# A helical minibinder at the surface of SycN

The starting design was a 78-residue minibinder that set three helices and their adjoining loops against SycN, a type III secretion chaperone from Pseudomonadota. All structures and binding effects here were predicted by a model, and experiments might show otherwise.

Target sequence: MDLQTQRSLEEFLRLSDLCPVRVEARMEFSLPPFRLYIEYTQGRMLLSLARQVEACRRFSTLKALLGHCHPASTQGVALRAYVVGDQQMLSGALVPGSSVTQWIECLKYMRRLLERHAGDRQ

Starting binder sequence: NRKEEIIMNKILLAEFLRKFSAKERKIFKEAYLNGSSLQSRFFTKKSIEIVFDVADEAEKKGMTEDEAVALLLKRLAQ

Co-folded model of the target and the binder:
């Protein structure tokens, strides 16, 4: 990971109130009720956000989330949605050269989608 | 079970892709091919190619949703 990318990650983490001991190419953070995964690979930032859902709601939740993954809704980030066990996942691959502000906005959108569709029954 | 979980992820993705144009599906395909390691056991390169190829074929042939799902399941079983 180059120095410029590392500094951008540090800024993103500071602005998100996440304080790792060390910035690495793969990081994982607790953001209850979510778990955040950050992966830097092949020049791209990958953000993944997970929330536990009831087993009986896994696929209806997935279907609802997929309806909101269009790149136009995320300023060009094609969100991916999938289920792993009881975890509802959203993942976004940010384009090379995207700003820390774009990373923050992507995360906010992913959190909003999971809160709306994978949260406790309303 | 795990096999049902893997298949359902792909069926629902294929249904979602029917909402996109061919140009949009190409962009989305690139996003899936560059996906995180977290999704890799569900979305191998081969299975991503199959899901997107089936969506393209279903559009070209004017398939119903049931016909497209049947085609997808056939291709994934190979």
């Amino acid at each position: 990971m180059d120095l410029q990318t590392q500094r951008s990650l540090e800024e993103f983490l500071r602005l998100s109130d996440l304080c790792p001991v060390r910035v690495e190419a793969r990081m994982e953070f607790s953001l209850p009720p979510f778990r955040l995964y950050i992966e830097y690979t092949q020049g791209r930032m990958l953000l993944s956000l997970a929330r536990q859902v009831e087993a009986c709601r896994r696929f209806s939740t997935l279907k609802a989330l997929l309806g909101h993954c269009h790149p136009a809704s995320t300023q060009g980030v094609a969100l991916r949605a999938y289920v792993v066990g009881d975890q509802q996942m959203l993942s976004g691959a940010l384009v090379p050269g995207s700003s820390v502000t774009q990373w923050i906005e992507c995360l906010k959108y992913m959190r909003r989608l999971l809160e709306r569709h994978a949260g406790d029954r309303q | 079970n795990r096999k049902e979980e893997i298949i359902m992820n792909k069926i629902l993705l294929a249904e979602f892709l029917r909402k996109f144009s061919a140009k949009e599906r190409k962009i989305f395909k690139e996003a899936y091919l560059n996906g995180s390691s977290l999704q890799s056991r569900f979305f191998t390169k081969k299975s991503i190619e199959i899901v997107f190829d089936v969506a393209d074929e279903a559009e070209k042939k004017g398939m119903t949703e049931d016909e497209a799902v049947a085609l997808l399941l056939k291709r994934l079983a190979q």

Binder helix 1 laid M8, L12 and F16 along a target helix, spanning F59 to C69. It also reached a neighbouring strand: binder N9 hydrogen-bonded to the backbone of target V83, while binder E5 lay against target V84 and formed a salt bridge with target R58. Binder F20 and E24 met target H70, and helix 2 continued across target P71, A78 and R80. Helix 3 and its flanking loops covered the target's strands around Y37, E39, Y82 and V84.

Each candidate was made from the best design so far, the incumbent, and compared with it.

## Helices 2 and 3 against the target strands and H70

The first candidate, N34Y, was predicted to be neutral for binding. Binder N34, in helix 2, had only grazed target L46 and A93. The longer tyrosine lay against target R44 and hydrogen-bonded to the backbone of target T41 and R44, while its own backbone bonded to target R80. Binder F16 also gained contact with target H70. These additions brought no clear advantage, and the starting design remained the incumbent.

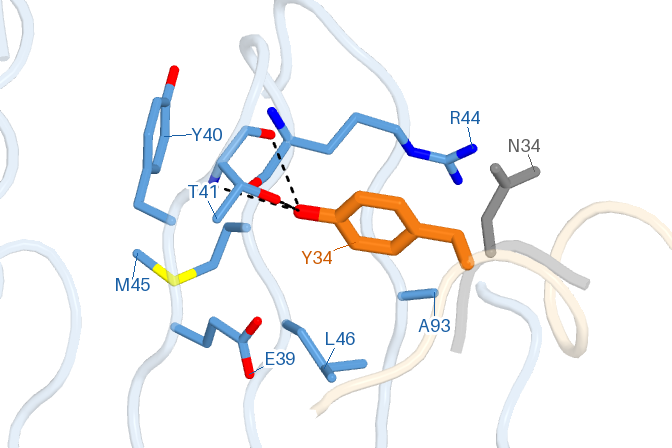
Binder N34Y near target T41, R44, L46 and A93, with the old side chain in gray, the new one in orange and target residues in blue. In every panel, a dashed line is a polar contact in that particular model; the text follows the consensus of the predictions, so the two can differ.

S37E, in helix 3, left predicted binding about the same and was not kept. The serine had hydrogen-bonded to target R26 and E39. Glutamate formed a salt bridge with R26 but gave up the bonds to E39. With opposite target charges so close together, attraction to one may have been offset by repulsion from the other.

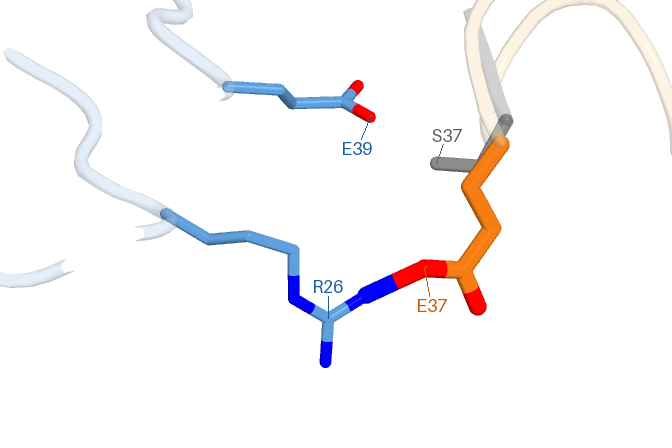
Binder S37E beside target R26 and E39.

E24L, in helix 2, was predicted to impair binding severely. The glutamate had hydrogen-bonded to target H70, which a leucine side chain cannot do. The candidate could not be placed reliably on the target, so its contacts were unknown, but the result suggested that H70 needed a polar partner.

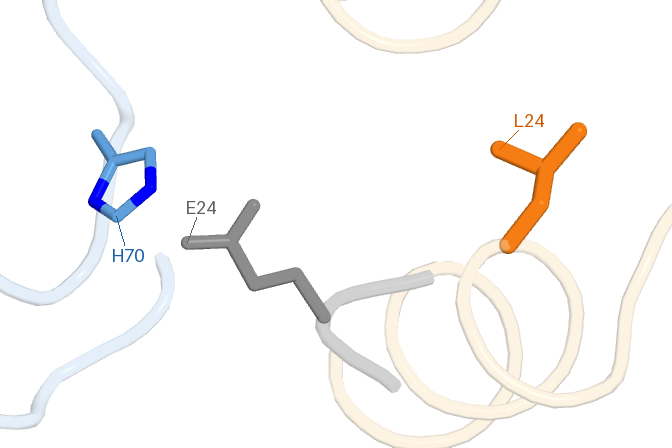
Binder E24L by target H70, with the variant laid onto the earlier design's pose.

With Q39W in helix 3, the design was predicted to bind worse. Glutamine had rested on target Y82 and hydrogen-bonded to target R80. Tryptophan touched both but lost the hydrogen bond, and added helix 2 contacts with target H70, P71 and A78 did not compensate. The glutamine's amide oxygen, which can accept a bond from arginine, probably mattered more than extra surface.

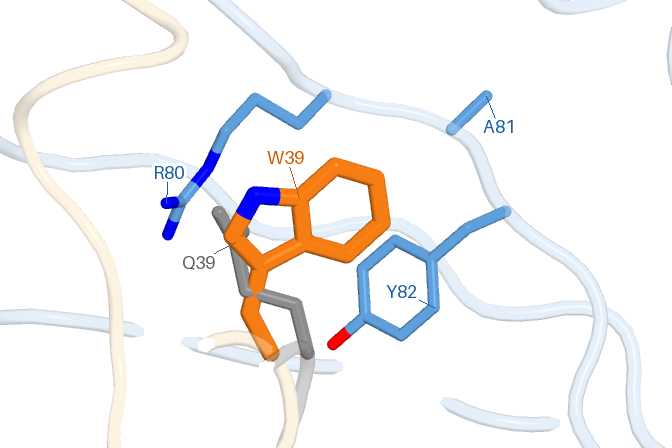
Binder Q39W against target R80, A81 and Y82.

The combination E24G+Y32H+F42M was predicted to be strongly deleterious. In the incumbent, these binder positions had met target H70, R80 and V84, respectively, whereas the candidate had no dependable bound arrangement. Glycine removed the hydrogen-bonding side chain at position 24 and may have loosened helix 2, but the damage could not be assigned to any one mutation.

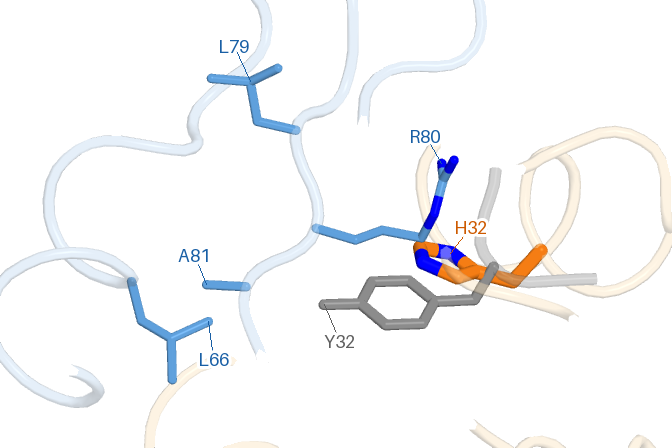
Binder Y32H near target L66, L79, R80 and A81, with the variant laid onto the earlier design's pose.

S37T made no appreciable difference to predicted binding, so serine stayed. Threonine retained a hydroxyl and the hydrogen bonds to target E39, though not the bond to target R26. Binder F16 also lost contact with target G67. Together with S37E, this suggested that position 37 could work with either charged neighbour.

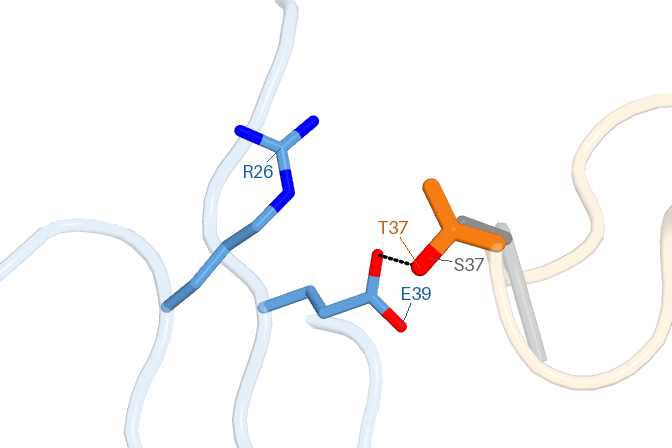
Binder S37T beside target R26 and E39.

Next came M8Y+Y32E+L38W, which was predicted to bind far worse. Binder M8 had rested on target F59, binder Y32 on target R80, and binder L38 on target Y37. No trustworthy pose emerged to show what replaced those contacts. The larger rings at positions 8 and 38 may have crowded the interface, or glutamate may have been a poor substitute for a flat ring against arginine, despite its complementary charge.

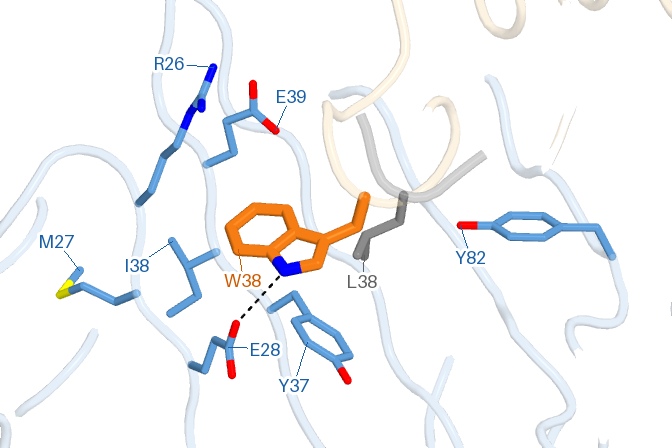
Binder L38W among target R26, Y37, E39 and Y82.

## Helix 1, the following loop and the target surface from F59 to H70

M8Q+L12I+E24D was predicted to improve binding greatly and became the incumbent. Each position kept its partners: binder Q8 lay on target F59, binder I12 sat among target F59, L62 and K63, and the shorter binder D24 still hydrogen-bonded to target H70. Farther away, binder Y32 gained a hydrogen bond to the backbone of target A81, and binder Q39 settled against target R80. The binder may have seated more closely, although this candidate alone could not show which mutation was responsible.

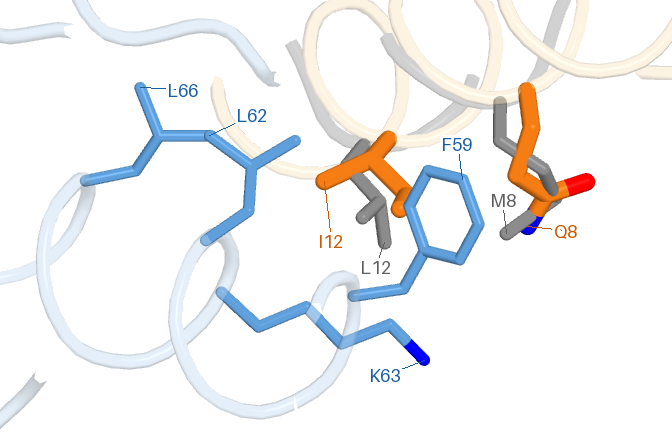
Binder L12I and M8Q along target F59, L62, K63 and L66.

The reversion I12L was predicted to impair binding. Leucine still touched target F59 and L62 but no longer K63, and binder Q39 lost its close fit against target R80. This isolated isoleucine as a contributor to the preceding gain, and it was retained. Since the two side chains are hydrophobic isomers, the preference probably reflected shape, with isoleucine branching nearer the backbone.

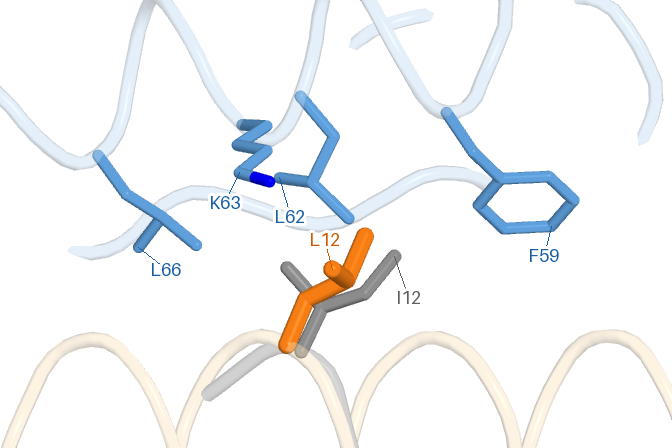
Binder I12L facing target F59, L62, K63 and L66.

For I12T+F20V+F42D, the prediction was much worse binding. The incumbent's side chains had contacted the target's F59 patch, H70 and V84, respectively, but the candidate's placement was too uncertain to interpret. Threonine and aspartate brought polarity and charge to largely nonpolar sites, a plausible cost that could not be separated from the effect of valine at position 20.

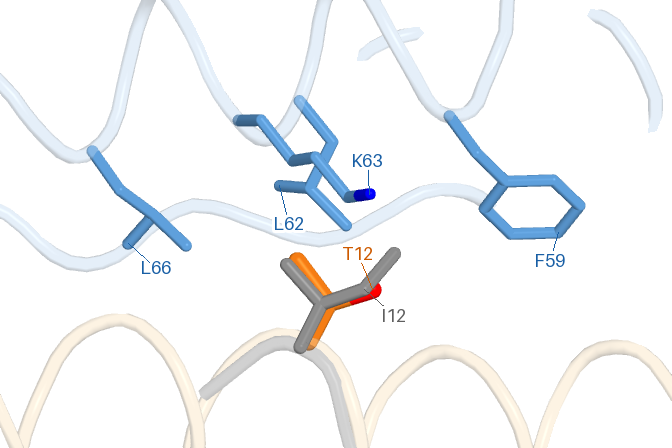
Binder I12T near target F59, L62, K63 and L66, with the variant laid onto the earlier design's pose.

I12W on its own was predicted to be highly deleterious. The binder adopted a different pose, in which tryptophan met target R58 and V83 instead of F59, L62 and K63. The original site apparently could not accommodate so large a ring, however hydrophobic it was.

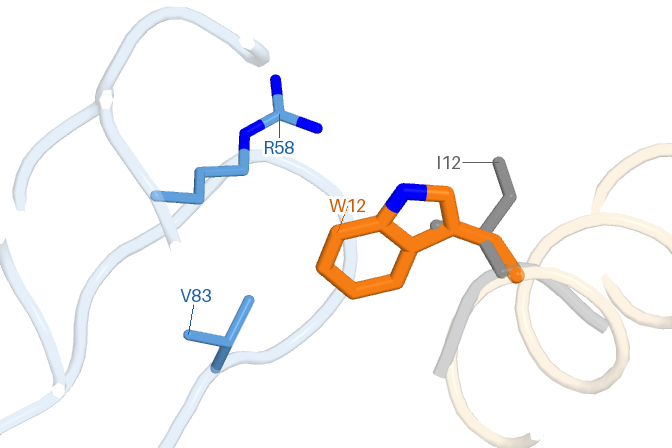
Binder I12W with target R58 and V83, the old binder laid onto the new pose.

F20L, in the loop after helix 1, was predicted to be beneficial and was carried forward. Phenylalanine had leaned on target H70, whereas leucine made no persistent contact with the target. The only added contact was distant, between binder F42 and target V83. A smaller residue may have eased crowding around H70, but the contacts did not clearly explain the gain.

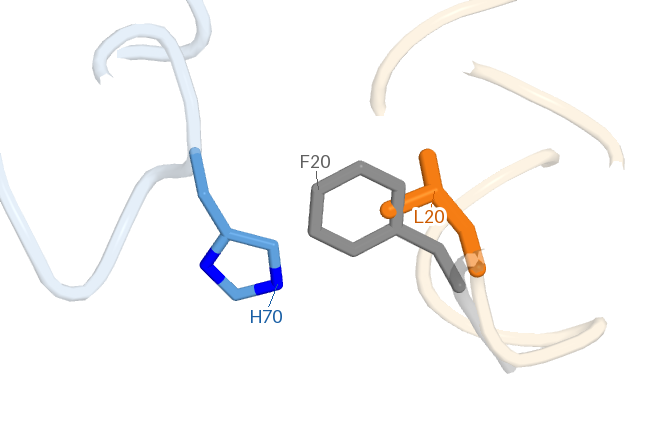
Binder F20L near target H70.

Restoring methionine with Q8M was predicted to be neutral, and glutamine stayed. Both side chains lay against target F59. Elsewhere, binder E15 gained a salt bridge with target K63 and binder S37 a hydrogen bond to target R26, while binder F42 lost target V83. Position 8 seemed to accept either flexible side chain, making M8Q an unlikely main source of the earlier improvement.

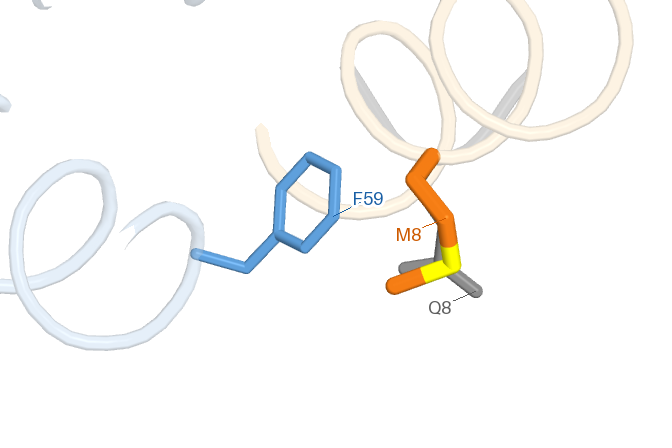
Binder Q8M against target F59.

## Helix 2 and the following loop near target R80

The A31W candidate was predicted to bind much worse. In the incumbent, this helix 2 alanine only brushed target A78 and R80. Tryptophan pressed against target P71 and A78, with a hydrogen bond from its backbone to R80, and binder E15 paired with target K63. However, binder F28 lost target A78 and binder F42 lost target V83. The large ring may have intruded on surface that F28 already used well.

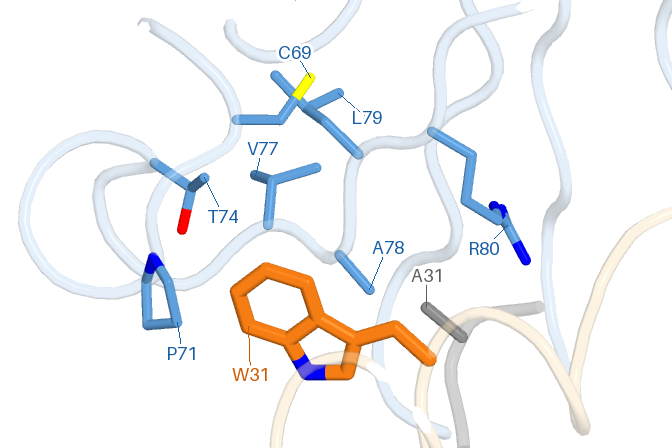
Binder A31W among target P71, T74, A78 and R80.

Y32H, this time alone, was predicted to be deleterious. Histidine still lay against target R80 but lacked tyrosine's hydrogen bond to the backbone of target A81, and the contact between binder F42 and target V83 disappeared. Tyrosine probably suited the site by offering both a ring for the arginine and a hydroxyl that reached the strand.

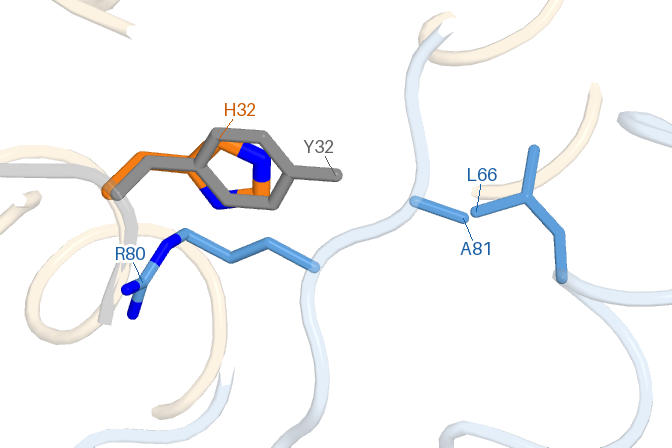
Binder Y32H beside target L66, R80 and A81.

In the loop leading into helix 3, S36Y was predicted to impair binding sharply. Serine had sat lightly among target E39, L46, S48, R80 and Y82. Tyrosine found no lasting partner, the pose shifted, and neighbouring binder S37 lost its hydrogen bonds to target E39. Binder F42 also left target V83. The serine's faint contacts may have concealed a tight space with no room for a ring.

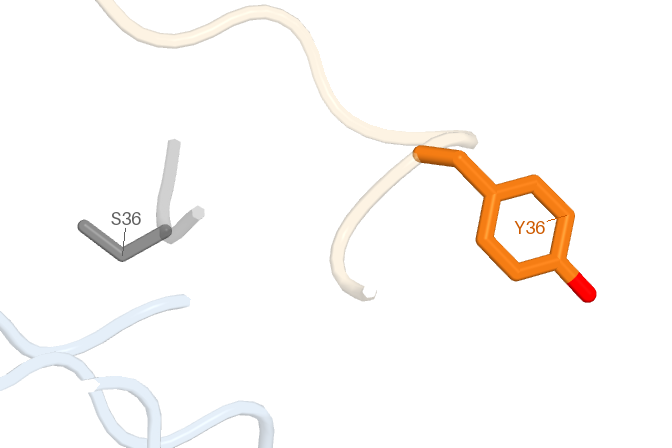
Binder S36Y, with the old binder laid onto the new pose.

## Helix 3 over target Y82 to V84

F42V was predicted to improve binding, and this candidate became the incumbent. Phenylalanine had rested on target V83 and V84, while valine only skimmed those residues and Y82. Contacts appeared elsewhere, between binder E5 and target F59, binder A31 and target R80, and binder S36 and target L46. Removing bulk from helix 3 may have let the rest of the binder settle closer.

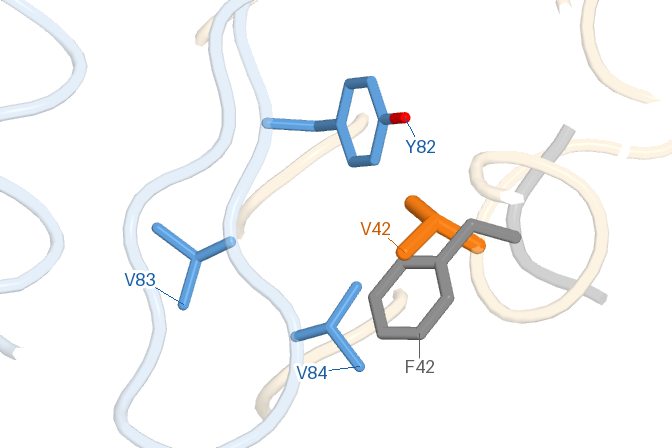
Binder F42V over target Y82, V83 and V84.

With V42I, predicted binding was essentially unchanged, so valine was retained. Isoleucine's extra carbon turned a glancing approach to target V84 into a definite contact. The lack of benefit suggested that direct contact from this position counted for little.

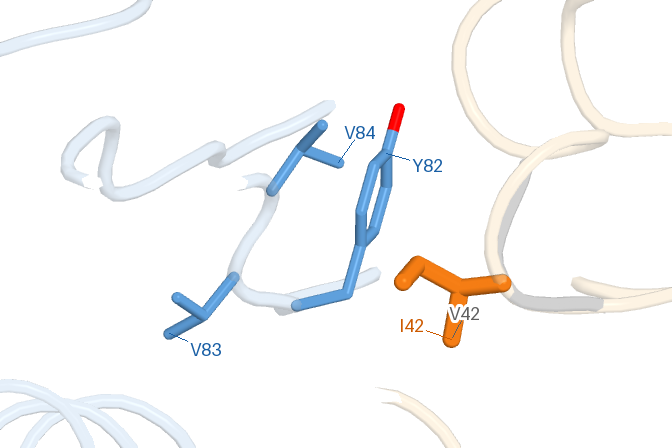
Binder V42I over target Y82, V83 and V84.

## The whole interface

The best design overall carried M8Q+L12I+F20L+E24D+F42V and was predicted to bind far better than the start, with a confidently modelled interface.

Final binder sequence: NRKEEIIQNKIILAEFLRKLSAKDRKIFKEAYLNGSSLQSRVFTKKSIEIVFDVADEAEKKGMTEDEAVALLLKRLAQ

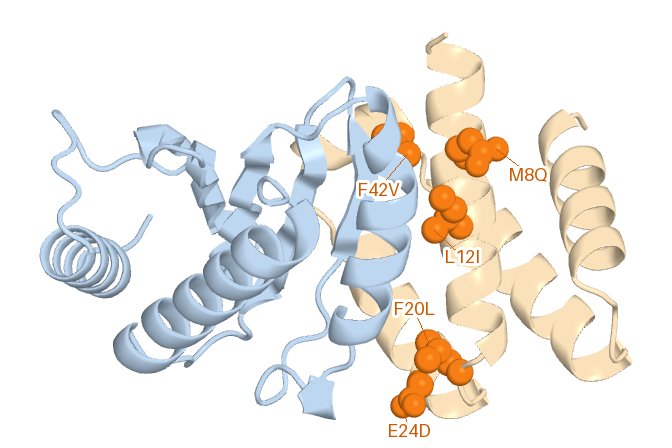
The final complex, with the target in pale blue, the binder in pale orange and side chains that differ from the start as orange spheres.

Along the target's helical surface, the predictions favored a medium-sized hydrophobic residue at binder position 12, with isoleucine ahead of leucine and tryptophan far behind. Position 8 accepted glutamine or methionine. Facing target H70, they favored a hydrogen-bonding side chain at binder position 24, although aspartate was never compared with glutamate in isolation.

Around target R80, the preferred binder residues combined close contact with hydrogen bonding: Y32 reached the target's A81 backbone, and Q39 bonded to R80 itself. Binder position 37 tolerated serine, threonine or glutamate. The modelled interface also rested on polar links from binder E5 and N9 to target R58 and V83, and on hydrophobic binder F16, F28, L38 and F43 against target L66, P71, Y37 and Y82, respectively. None of those six binder residues was mutated alone, so their individual importance remained untested.

Above all, the predictions favored restraint in size: leucine over phenylalanine at binder position 20, valine or isoleucine at 42, and small residues at 31 and 36. They argued against large rings at positions 12, 31, 36 and 39, and against trading the hydrogen bonds at 24, 32 or 39 for surface contact alone.